An arginine stands beside a hydrophobic pocket on the target, peptidyl-prolyl cis-trans isomerase A from Escherichia coli O157:H7. The binder is a 122-residue nanobody, numbered sequentially along its chain, whose CDR3 loop reaches past this arginine into the pocket.

Target sequence: AKGDPHVLLTTSAGNIELELDKQKAPVSVQNFVDYVNSGFYNNTTFHRVIPGFMIQGGGFTEQMQQKKPNPPIKNEADNGLRNTRGTIAMARTADKDSATSQFFINVADNAFLDHGQRDFGYAVFGKVVKGMDVADKISQVPTHDVGPYQNVPSKPVVILSAKVLP

Starting binder: EVQLVESGGGLVQPGGSLRLSCAASGFTLSKFTMSWVRQAPGKGLEWIGRIKKDGSTNYNPSLKSLVTISRDNSKNTLYLQMNSLRAEDTATYYCARSSPGPSSGDFLFDIWGQGTTVTVSS

Co-folded model of the target and the binder:
Amino acid sequence: AKGDPHVLLTTSAGNIELELDKQKAPVSVQNFVDYVNSGFYNNTTFHRVIPGFMIQGGGFTEQMQQKKPNPPIKNEADNGLRNTRGTIAMARTADKDSATSQFFINVADNAFLDHGQRDFGYAVFGKVVKGMDVADKISQVPTHDVGPYQNVPSKPVVILSAKVLP
Amino acid sequence: EVQLVESGGGLVQPGGSLRLSCAASGFTLSKFTMSWVRQAPGKGLEWIGRIKKDGSTNYNPSLKSLVTISRDNSKNTLYLQMNSLRAEDTATYYCARSSPGPSSGDFLFDIWGQGTTVTVSS
Repeated sequence: AKGDPHVLLTTSAGNIELELDKQKAPVSVQNFVDYVNSGFYNNTTFHRVIPGFMIQGGGFTEQMQQKKPNPPIKNEADNGLRNTRGTIAMARTADKDSATSQFFINVADNAFLDHGQRDFGYAVFGKVVKGMDVADKISQVPTHDVGPYQNVPSKPVVILSAKVLP
Repeated sequence: EVQLVESGGGLVQPGGSLRLSCAASGFTLSKFTMSWVRQAPGKGLEWIGRIKKDGSTNYNPSLKSLVTISRDNSKNTLYLQMNSLRAEDTATYYCARSSPGPSSGDFLFDIWGQGTTVTVSS
């Protein structure tokens, strides 16, 4: 909608432009924008990619070191937005109110992540408006294991910068 | 309800052996990658190794010669065999499940057991 923030992710695999739904997910959107504006996402990676499911990023350097995030936010998964292909949502622990910096982009319809399906669900806060082909490409890159971490791109896919567009 | 419950910890002498168990309930253990993790007093989490859905294993290189991970699918139970134990192996040992979903938890694991304590001391 008009007035919704747009964020450009400039990645080593290409550009992804997001439109964020501040009306339906105001807490998640503000949290994401705060990380963008502080430069937190710069030089983080899509550290976990699974074809047919999603690409997850925003928490780790290319050396798989986890960056220290801001405090967690309340889960907005009950906002009526669904985890459909092209949406962006907050990753979290088993605690429903534990999302911090990590996010994922759905590359398929993932209804099981929606509020009330298995648990409280994963809060969708926006969608890809340009670069869904880039997200698909990222989901298909070769992966390997790094210690405890699986599905890690063998060549890091780096978020070179993230910026709120004017 | 999904649970992991570790058992088999206790006091063991240096050079000894111990087998830990992790009983899973609420899910089929063989459909997931499962890991063992330990935490020595006052230290961070240290990943020990995993067993994948297909039964293959991977280990932390620093512990590879000392540990073996196995499972018994008929009992829905994961095992950690530890040999030639040393004082530095004193820790709380946890089993954990690799998240099938978009987890941001430690090591991207979504379910953890409560842990079982191993003390290596004469």

All structures and binding outcomes here are computed predictions, not measurements. Each candidate is built on the incumbent, the best design so far, and compared with it.

## Candidate 1

Problem: In the binder, T33 of CDR1 hydrogen-bonds to target Q150, and P102 of CDR3 sits against the target's pocket residues F104, L113 and Y122. Does T33S+P102D weaken the interaction?

Solution: Yes, the predicted interaction is far weaker, and no reliable pose emerges. Burying a charge in a hydrophobic pocket is the likely cost, though the substitutions are not separated.

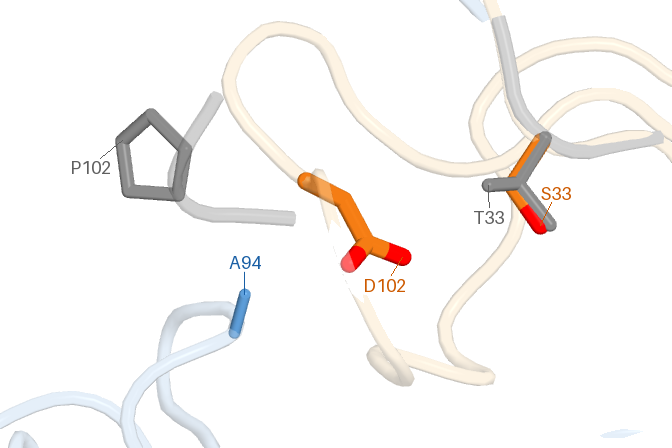
T33S+P102D near target A94, with the old binder overlaid on the new pose; old side chains are gray, new ones orange and target residues blue. Here and below, any dashes link polar atoms that lie close in one sampled model; some don't hold up in repeat predictions, and the text doesn't count them.

## Candidate 2

Problem: R50 of CDR2 forms a salt bridge with target D145 and hydrogen-bonds to the backbone of G147 and P148. S104 of CDR3 lies against target A91, R92 and Q102. Is binding impaired by R50S+S104M?

Solution: Yes, predicted binding is impaired. M104 additionally reaches target T100, but S50 only grazes target P148. Losing the arginine's network may outweigh the added packing.

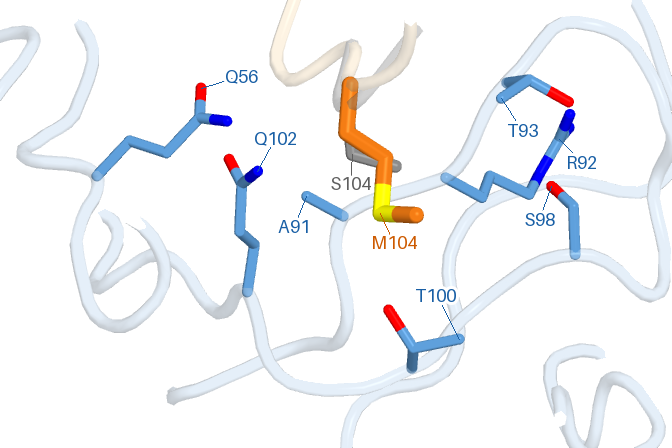
S104M among target A91, R92, T100 and Q102.

## Candidate 3

Problem: Binder R50 pairs with target D145, while F107 of CDR3 rests on target P148 and Y149. What does R50K+F107E do to affinity?

Solution: It sharply reduces predicted affinity, leaving no trustworthy pose. Lysine keeps the charge but lacks arginine's broad hydrogen-bonding group, and glutamate may suit the target's rings poorly. Either could be responsible.

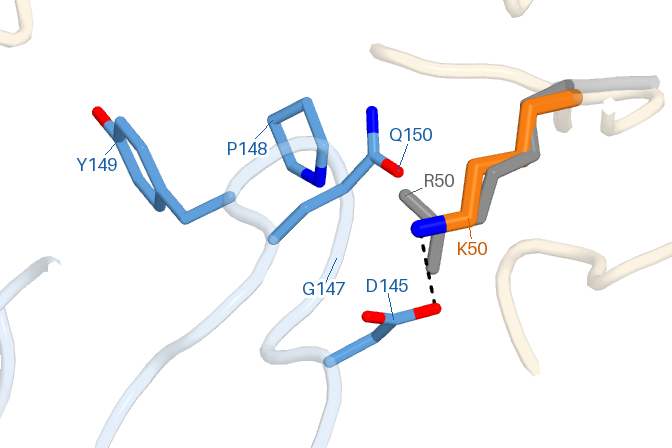
R50K beside target D145, G147 and P148.

## Candidate 4

Problem: Binder R50 holds both target D145 and the nearby backbone. Does R50Y alone weaken the interaction?

Solution: Yes, the modelled interaction weakens. Tyrosine hydrogen-bonds to target D145 but loses the salt bridge and backbone bonds, suggesting that this loop prefers arginine's combination of charge and hydrogen-bond donors.

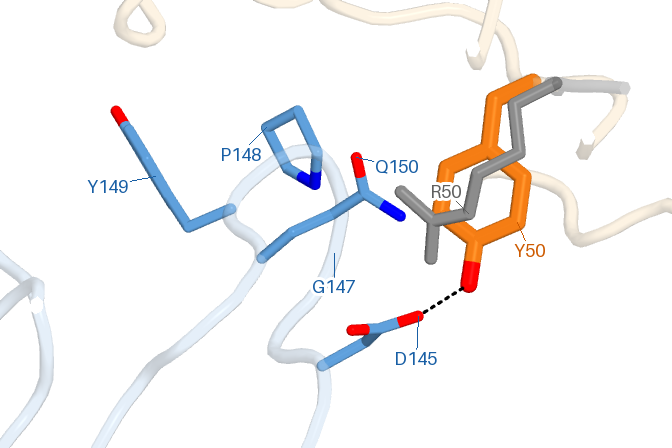
R50Y beside target D145, P148 and Q150.

## Candidate 5

Problem: Binder P102 occupies the pocket, and F107 covers target P148 and Y149. Is binding impaired by P102V+F107V?

Solution: Yes, severely, in the prediction. V102 still enters the pocket but misses target L113, V107 only brushes target P148, and binder R50 loses its salt bridge. Hydrophobic character alone seems insufficient; proline's ring may also shape the loop.

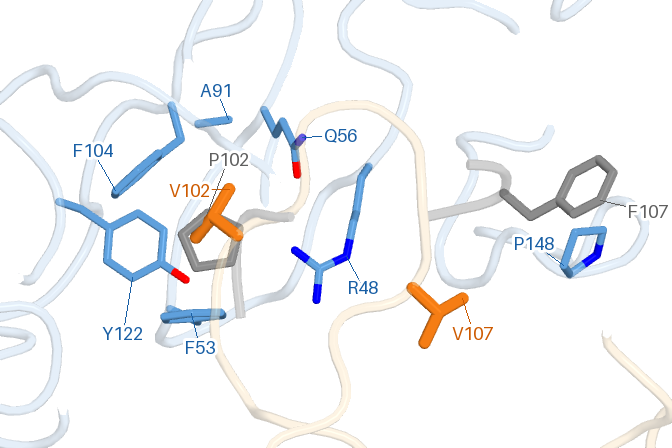
P102V+F107V with target F53, F104, Y122 and P148.

## Candidate 6

Problem: The same binder rings, P102 and F107, meet the pocket and the target's P148 loop, respectively. What does P102I+F107M do to affinity?

Solution: Computed affinity falls steeply. With no dependable pose, contacts cannot explain the loss.

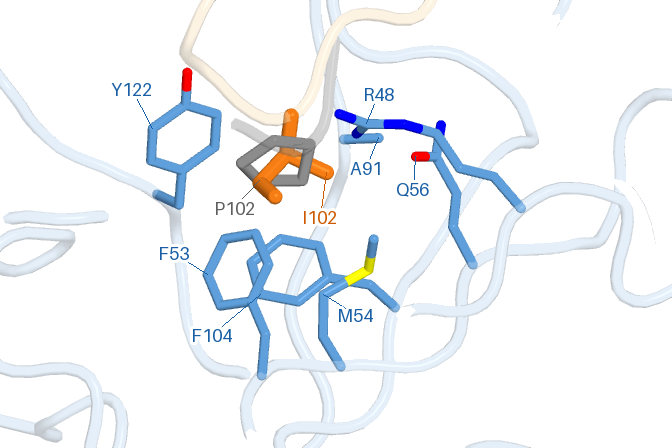
P102I among target F53, M54, F104 and Y122.

## Candidate 7

Problem: P100 of CDR3 only skims target R48, the arginine beside the pocket, and F53. Does P100D weaken the interaction?

Solution: No, the predicted interaction tightens, and this candidate becomes the incumbent. D100 forms a salt bridge with target R118, so the gain probably comes from giving a lightly used position a complementary charge.

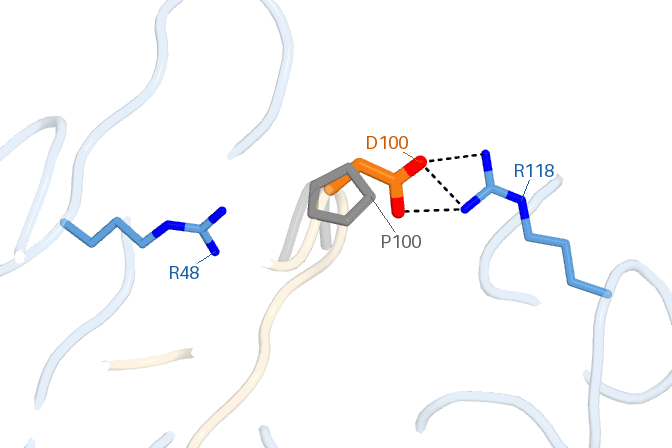
P100D with target R48 and R118.

## Candidate 8

Problem: In CDR3, the backbone of S103 hydrogen-bonds to target Q56, and L108 leans on target R48 and Y149. Is binding impaired by S103D+L108D?

Solution: No, predicted binding is slightly enhanced, and both substitutions are kept. D103 retains the backbone bond, and D108 still touches target Y149. Neither forms a salt bridge, though general attraction to the site's arginines may help.

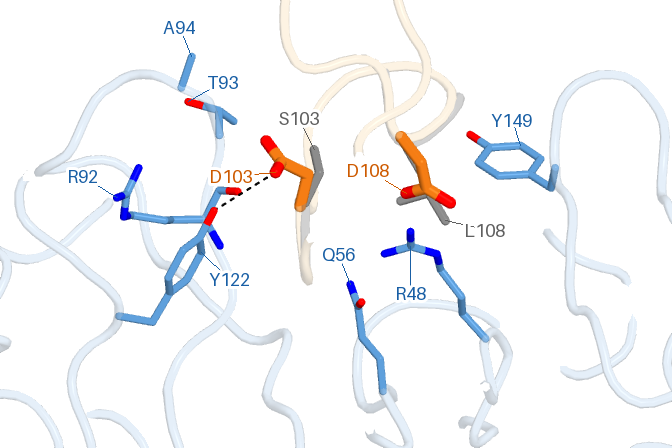
S103D+L108D with target R48, Q56, R92 and Y149.

## Candidate 9

Problem: N58 of CDR2 grazes target D145, and G101 of CDR3 bonds through its backbone to target R48. What does N58S+G101F do to affinity?

Solution: It leaves predicted affinity about the same, and the incumbent stays. S58 makes no lasting contact. F101 settles against target F112, L113 and R118, but binder D100 loses its salt bridge, perhaps cancelling the gain.

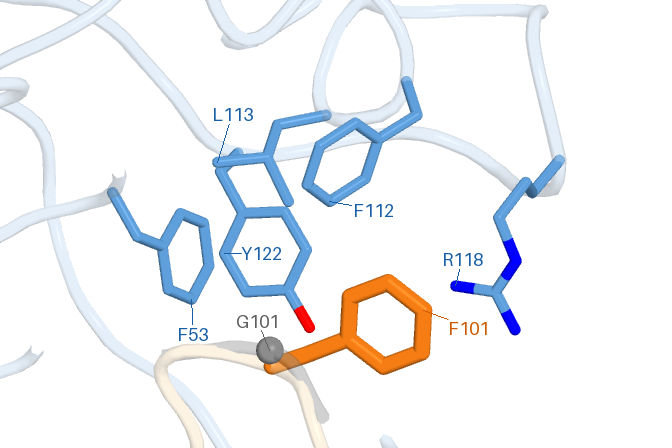
G101F beside target F112, L113 and R118.

## Candidate 10

Problem: Binder G101 bonds to target R48, while S104 nestles against target A91, R92 and Q102. Does G101D+S104D weaken the interaction?

Solution: No, the modelled interaction tightens slightly, and both are carried forward. D101 takes over the salt bridge to target R118 from binder D100, and D104 hydrogen-bonds to the backbone of target T93. The gain may be small because contacts are mostly exchanged.

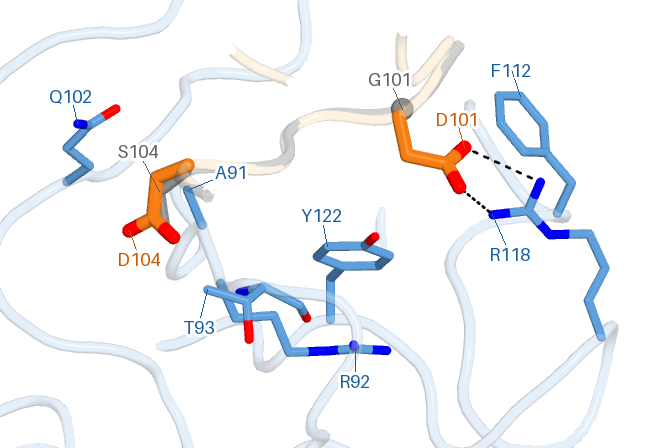
G101D+S104D with target R92, T93 and R118.

## Candidate 11

Problem: Binder D103 hydrogen-bonds to target Y122, and D104 to the backbone of target T93. Is binding impaired by D103S+D104S?

Solution: No, predicted binding is preserved, and the incumbent stands. Those bonds disappear, but the serines keep their backbone bonds to target Q56 and R92. The main chain seems to do much of the work here.

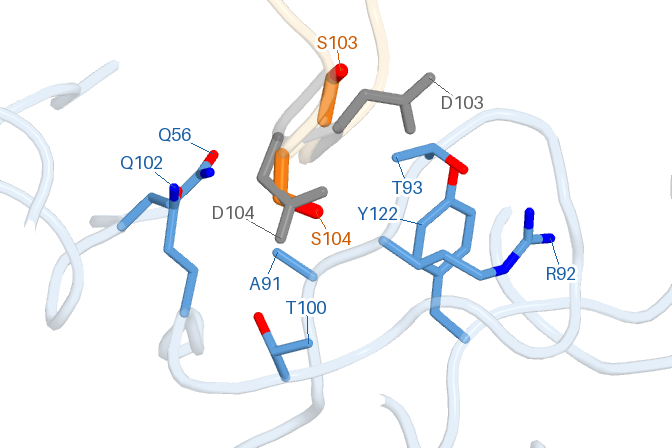
D103S+D104S with target Q56, R92, T93 and Y122.

## Candidate 12

Problem: Binder D101 pairs with target R118. Please excuse the basic question, but what does going back with D101G do to affinity?

Solution: Expected affinity hardly moves, so the incumbent keeps D101. Glycine retains the backbone bond to target R48, and binder D100 resumes the salt bridge. Apparently either aspartate can serve.

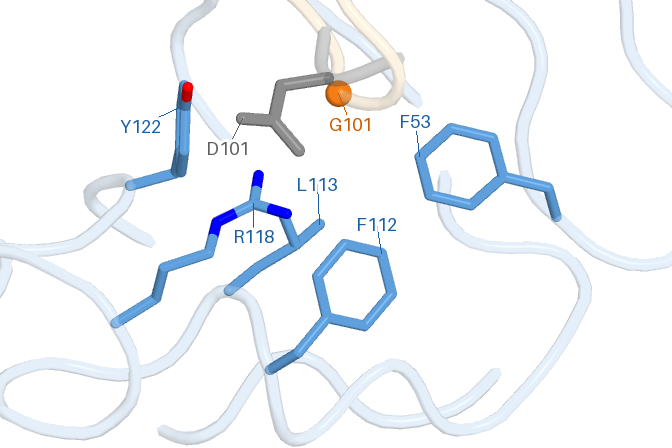
D101G near target F112, R118 and Y122.

## Candidate 13

Problem: Binder D104 bonds to target R92 and T93, and F107 lies on target P148 and Y149. Does D104S+F107G weaken the interaction?

Solution: No, the predicted interaction is essentially unaffected, and neither is adopted. S104 keeps the bond to target R92, and the G107 backbone bonds to target Y149. Binder F109 now meets target P148 and binder D108 pairs with target R48, which may compensate for the missing ring.

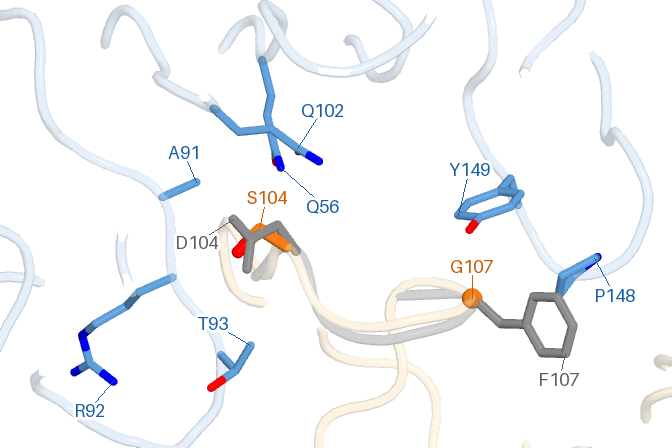
D104S+F107G with target R92, T93, P148 and Y149.

## Candidate 14

Problem: K52 of CDR2 forms a salt bridge with target D145, while binder D100 only brushes target R48 and F53. Is binding impaired by K52S+D100P?

Solution: No, computed binding is preserved, and the incumbent remains. Both new residues make only marginal contact. Binder R50 and D101 probably suffice to engage target D145 and R118.

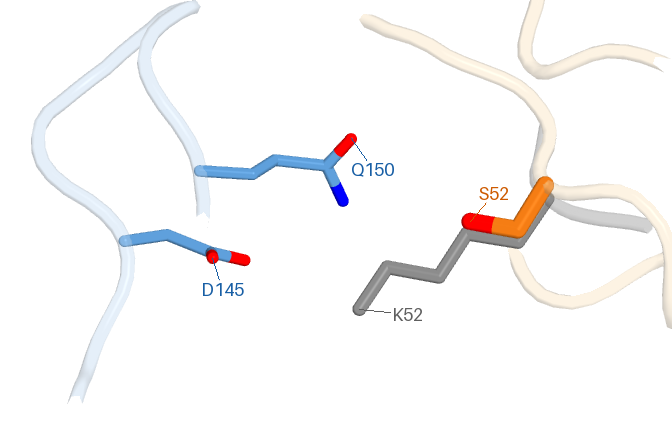
K52S near target D145 and Q150.

## Candidate 15

Problem: Binder R50 grips the target's D145 loop, and D103 bonds to target Q56 and Y122. What does R50V+D103I do to affinity?

Solution: It greatly reduces predicted affinity. V50 scarcely reaches target Q150, and I103 keeps only its backbone bond to target Q56. Other candidates lose the Y122 bond harmlessly, so suspicion falls on removing the arginine, though isoleucine may contribute.

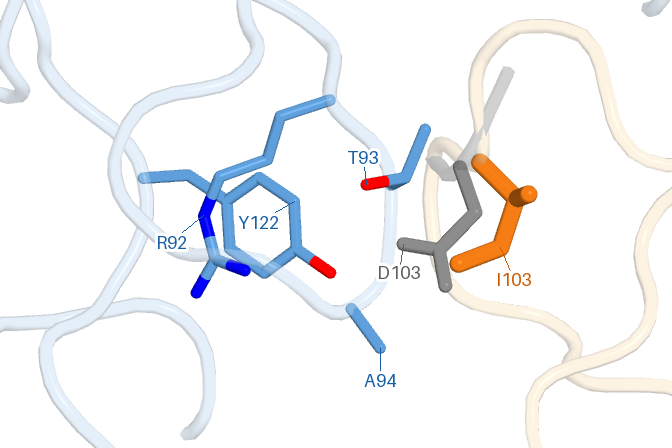
D103I near target R92, T93 and Y122.

## Candidate 16

Problem: Binder T33 now only grazes target Q150, and F109 of CDR3 lightly touches target P148. Does T33S+F109I weaken the interaction?

Solution: No, the modelled interaction is much the same, and the incumbent holds. S33 hydrogen-bonds to target Q150, while I109 has no stable contact. This tolerance of T33S points to P102D as the trouble in candidate 1.

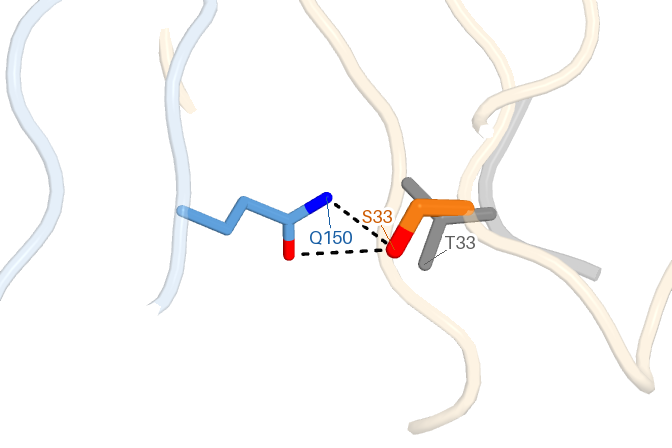
T33S beside target Q150.

## Candidate 17

Problem: In CDR3, D104 fits against target A91, R92 and Q102, and G105 skims target T93. Is binding impaired by D104Y+G105S?

Solution: Yes, predicted binding is badly impaired. Y104 gains hydrogen bonds to target S98 and T100, and S105 brushes target T93 and A94, so the contacts do not explain the loss. Tyrosine's bulk or the removal of a flexible glycine might strain the loop.

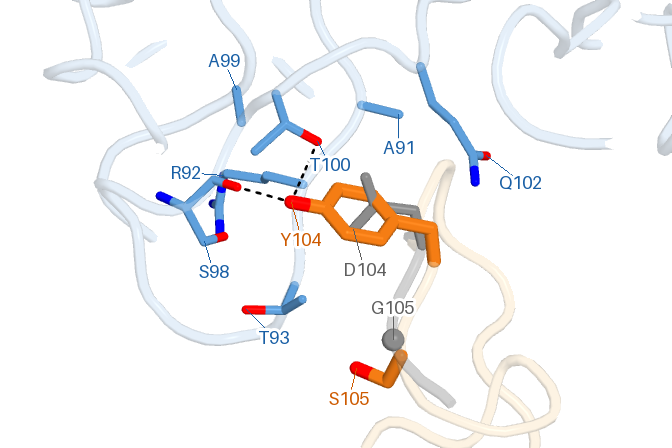
D104Y+G105S among target R92, T93, S98 and T100.

## Candidate 18

Problem: Binder D108 rests against target Y149. What does D108W do to affinity?

Solution: It reduces predicted affinity drastically, and the pose becomes uncertain. Leucine and aspartate are both accommodated here, so tryptophan is plausibly too large.

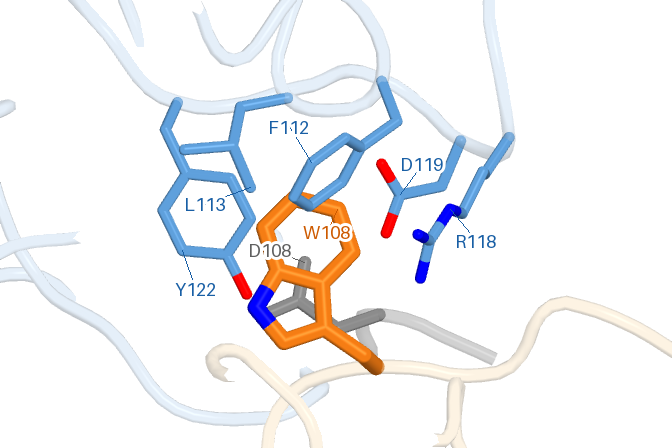
D108W with target F112, R118 and Y122, the old binder overlaid on the new pose.

## Candidate 19

Problem: Binder P102 contacts target F53, M54, F104, L113 and Y122, while binder D104 bonds to target R92 and T93. Does P102Y+D104I weaken the interaction?

Solution: Yes, the predicted interaction is far weaker, with no credible pose. Tyrosine may overfill the pocket, and branched isoleucine may crowd the neighbouring target loop, but their effects cannot be separated.

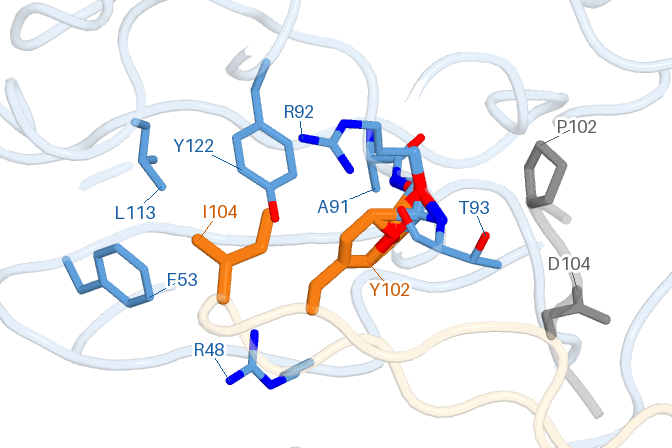
P102Y+D104I with target F53, R92, L113 and Y122, the old binder overlaid on the new pose.

## What the target wants

The best design is candidate 10, which carries P100D+G101D+S103D+S104D+L108D and is predicted to bind far better than the start, with a confidently modelled interface.

Final binder: EVQLVESGGGLVQPGGSLRLSCAASGFTLSKFTMSWVRQAPGKGLEWIGRIKKDGSTNYNPSLKSLVTISRDNSKNTLYLQMNSLRAEDTATYYCARSSDDPDDGDFDFDIWGQGTTVTVSS

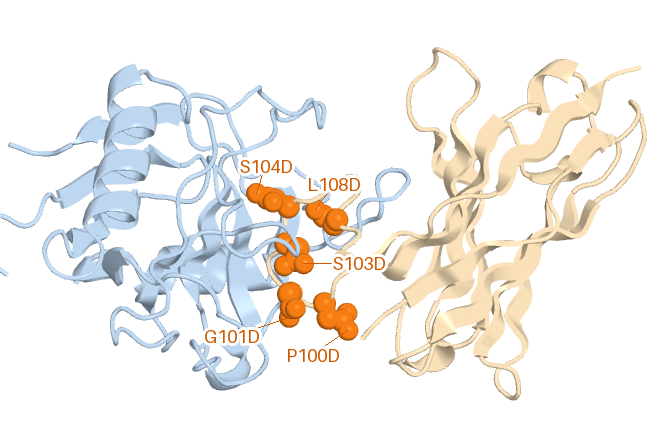
The final complex, with the target pale blue, the binder pale orange and side chains that differ from the start as orange spheres.

The predictions favor two binder anchors. One is arginine at 50, which engages target D145 and the backbone of G147 and P148. The other is proline at 102, in the hydrophobic pocket. Every candidate replacing either fares worse, although the proline is never replaced alone.

They also favor an acidic CDR3, most clearly an aspartate at 100 or 101 to pair with target R118; one appears to be enough. Binder positions 103 and 104 suit serine or aspartate, with backbone bonds to target Q56 and R92. Binder T33, K52, N58, F107 and F109 each tolerate at least one replacement.

The predictions argue against tryptophan at binder position 108 and, less certainly because those substitutions come in pairs, against bulky hydrophobic side chains at 103 and 104.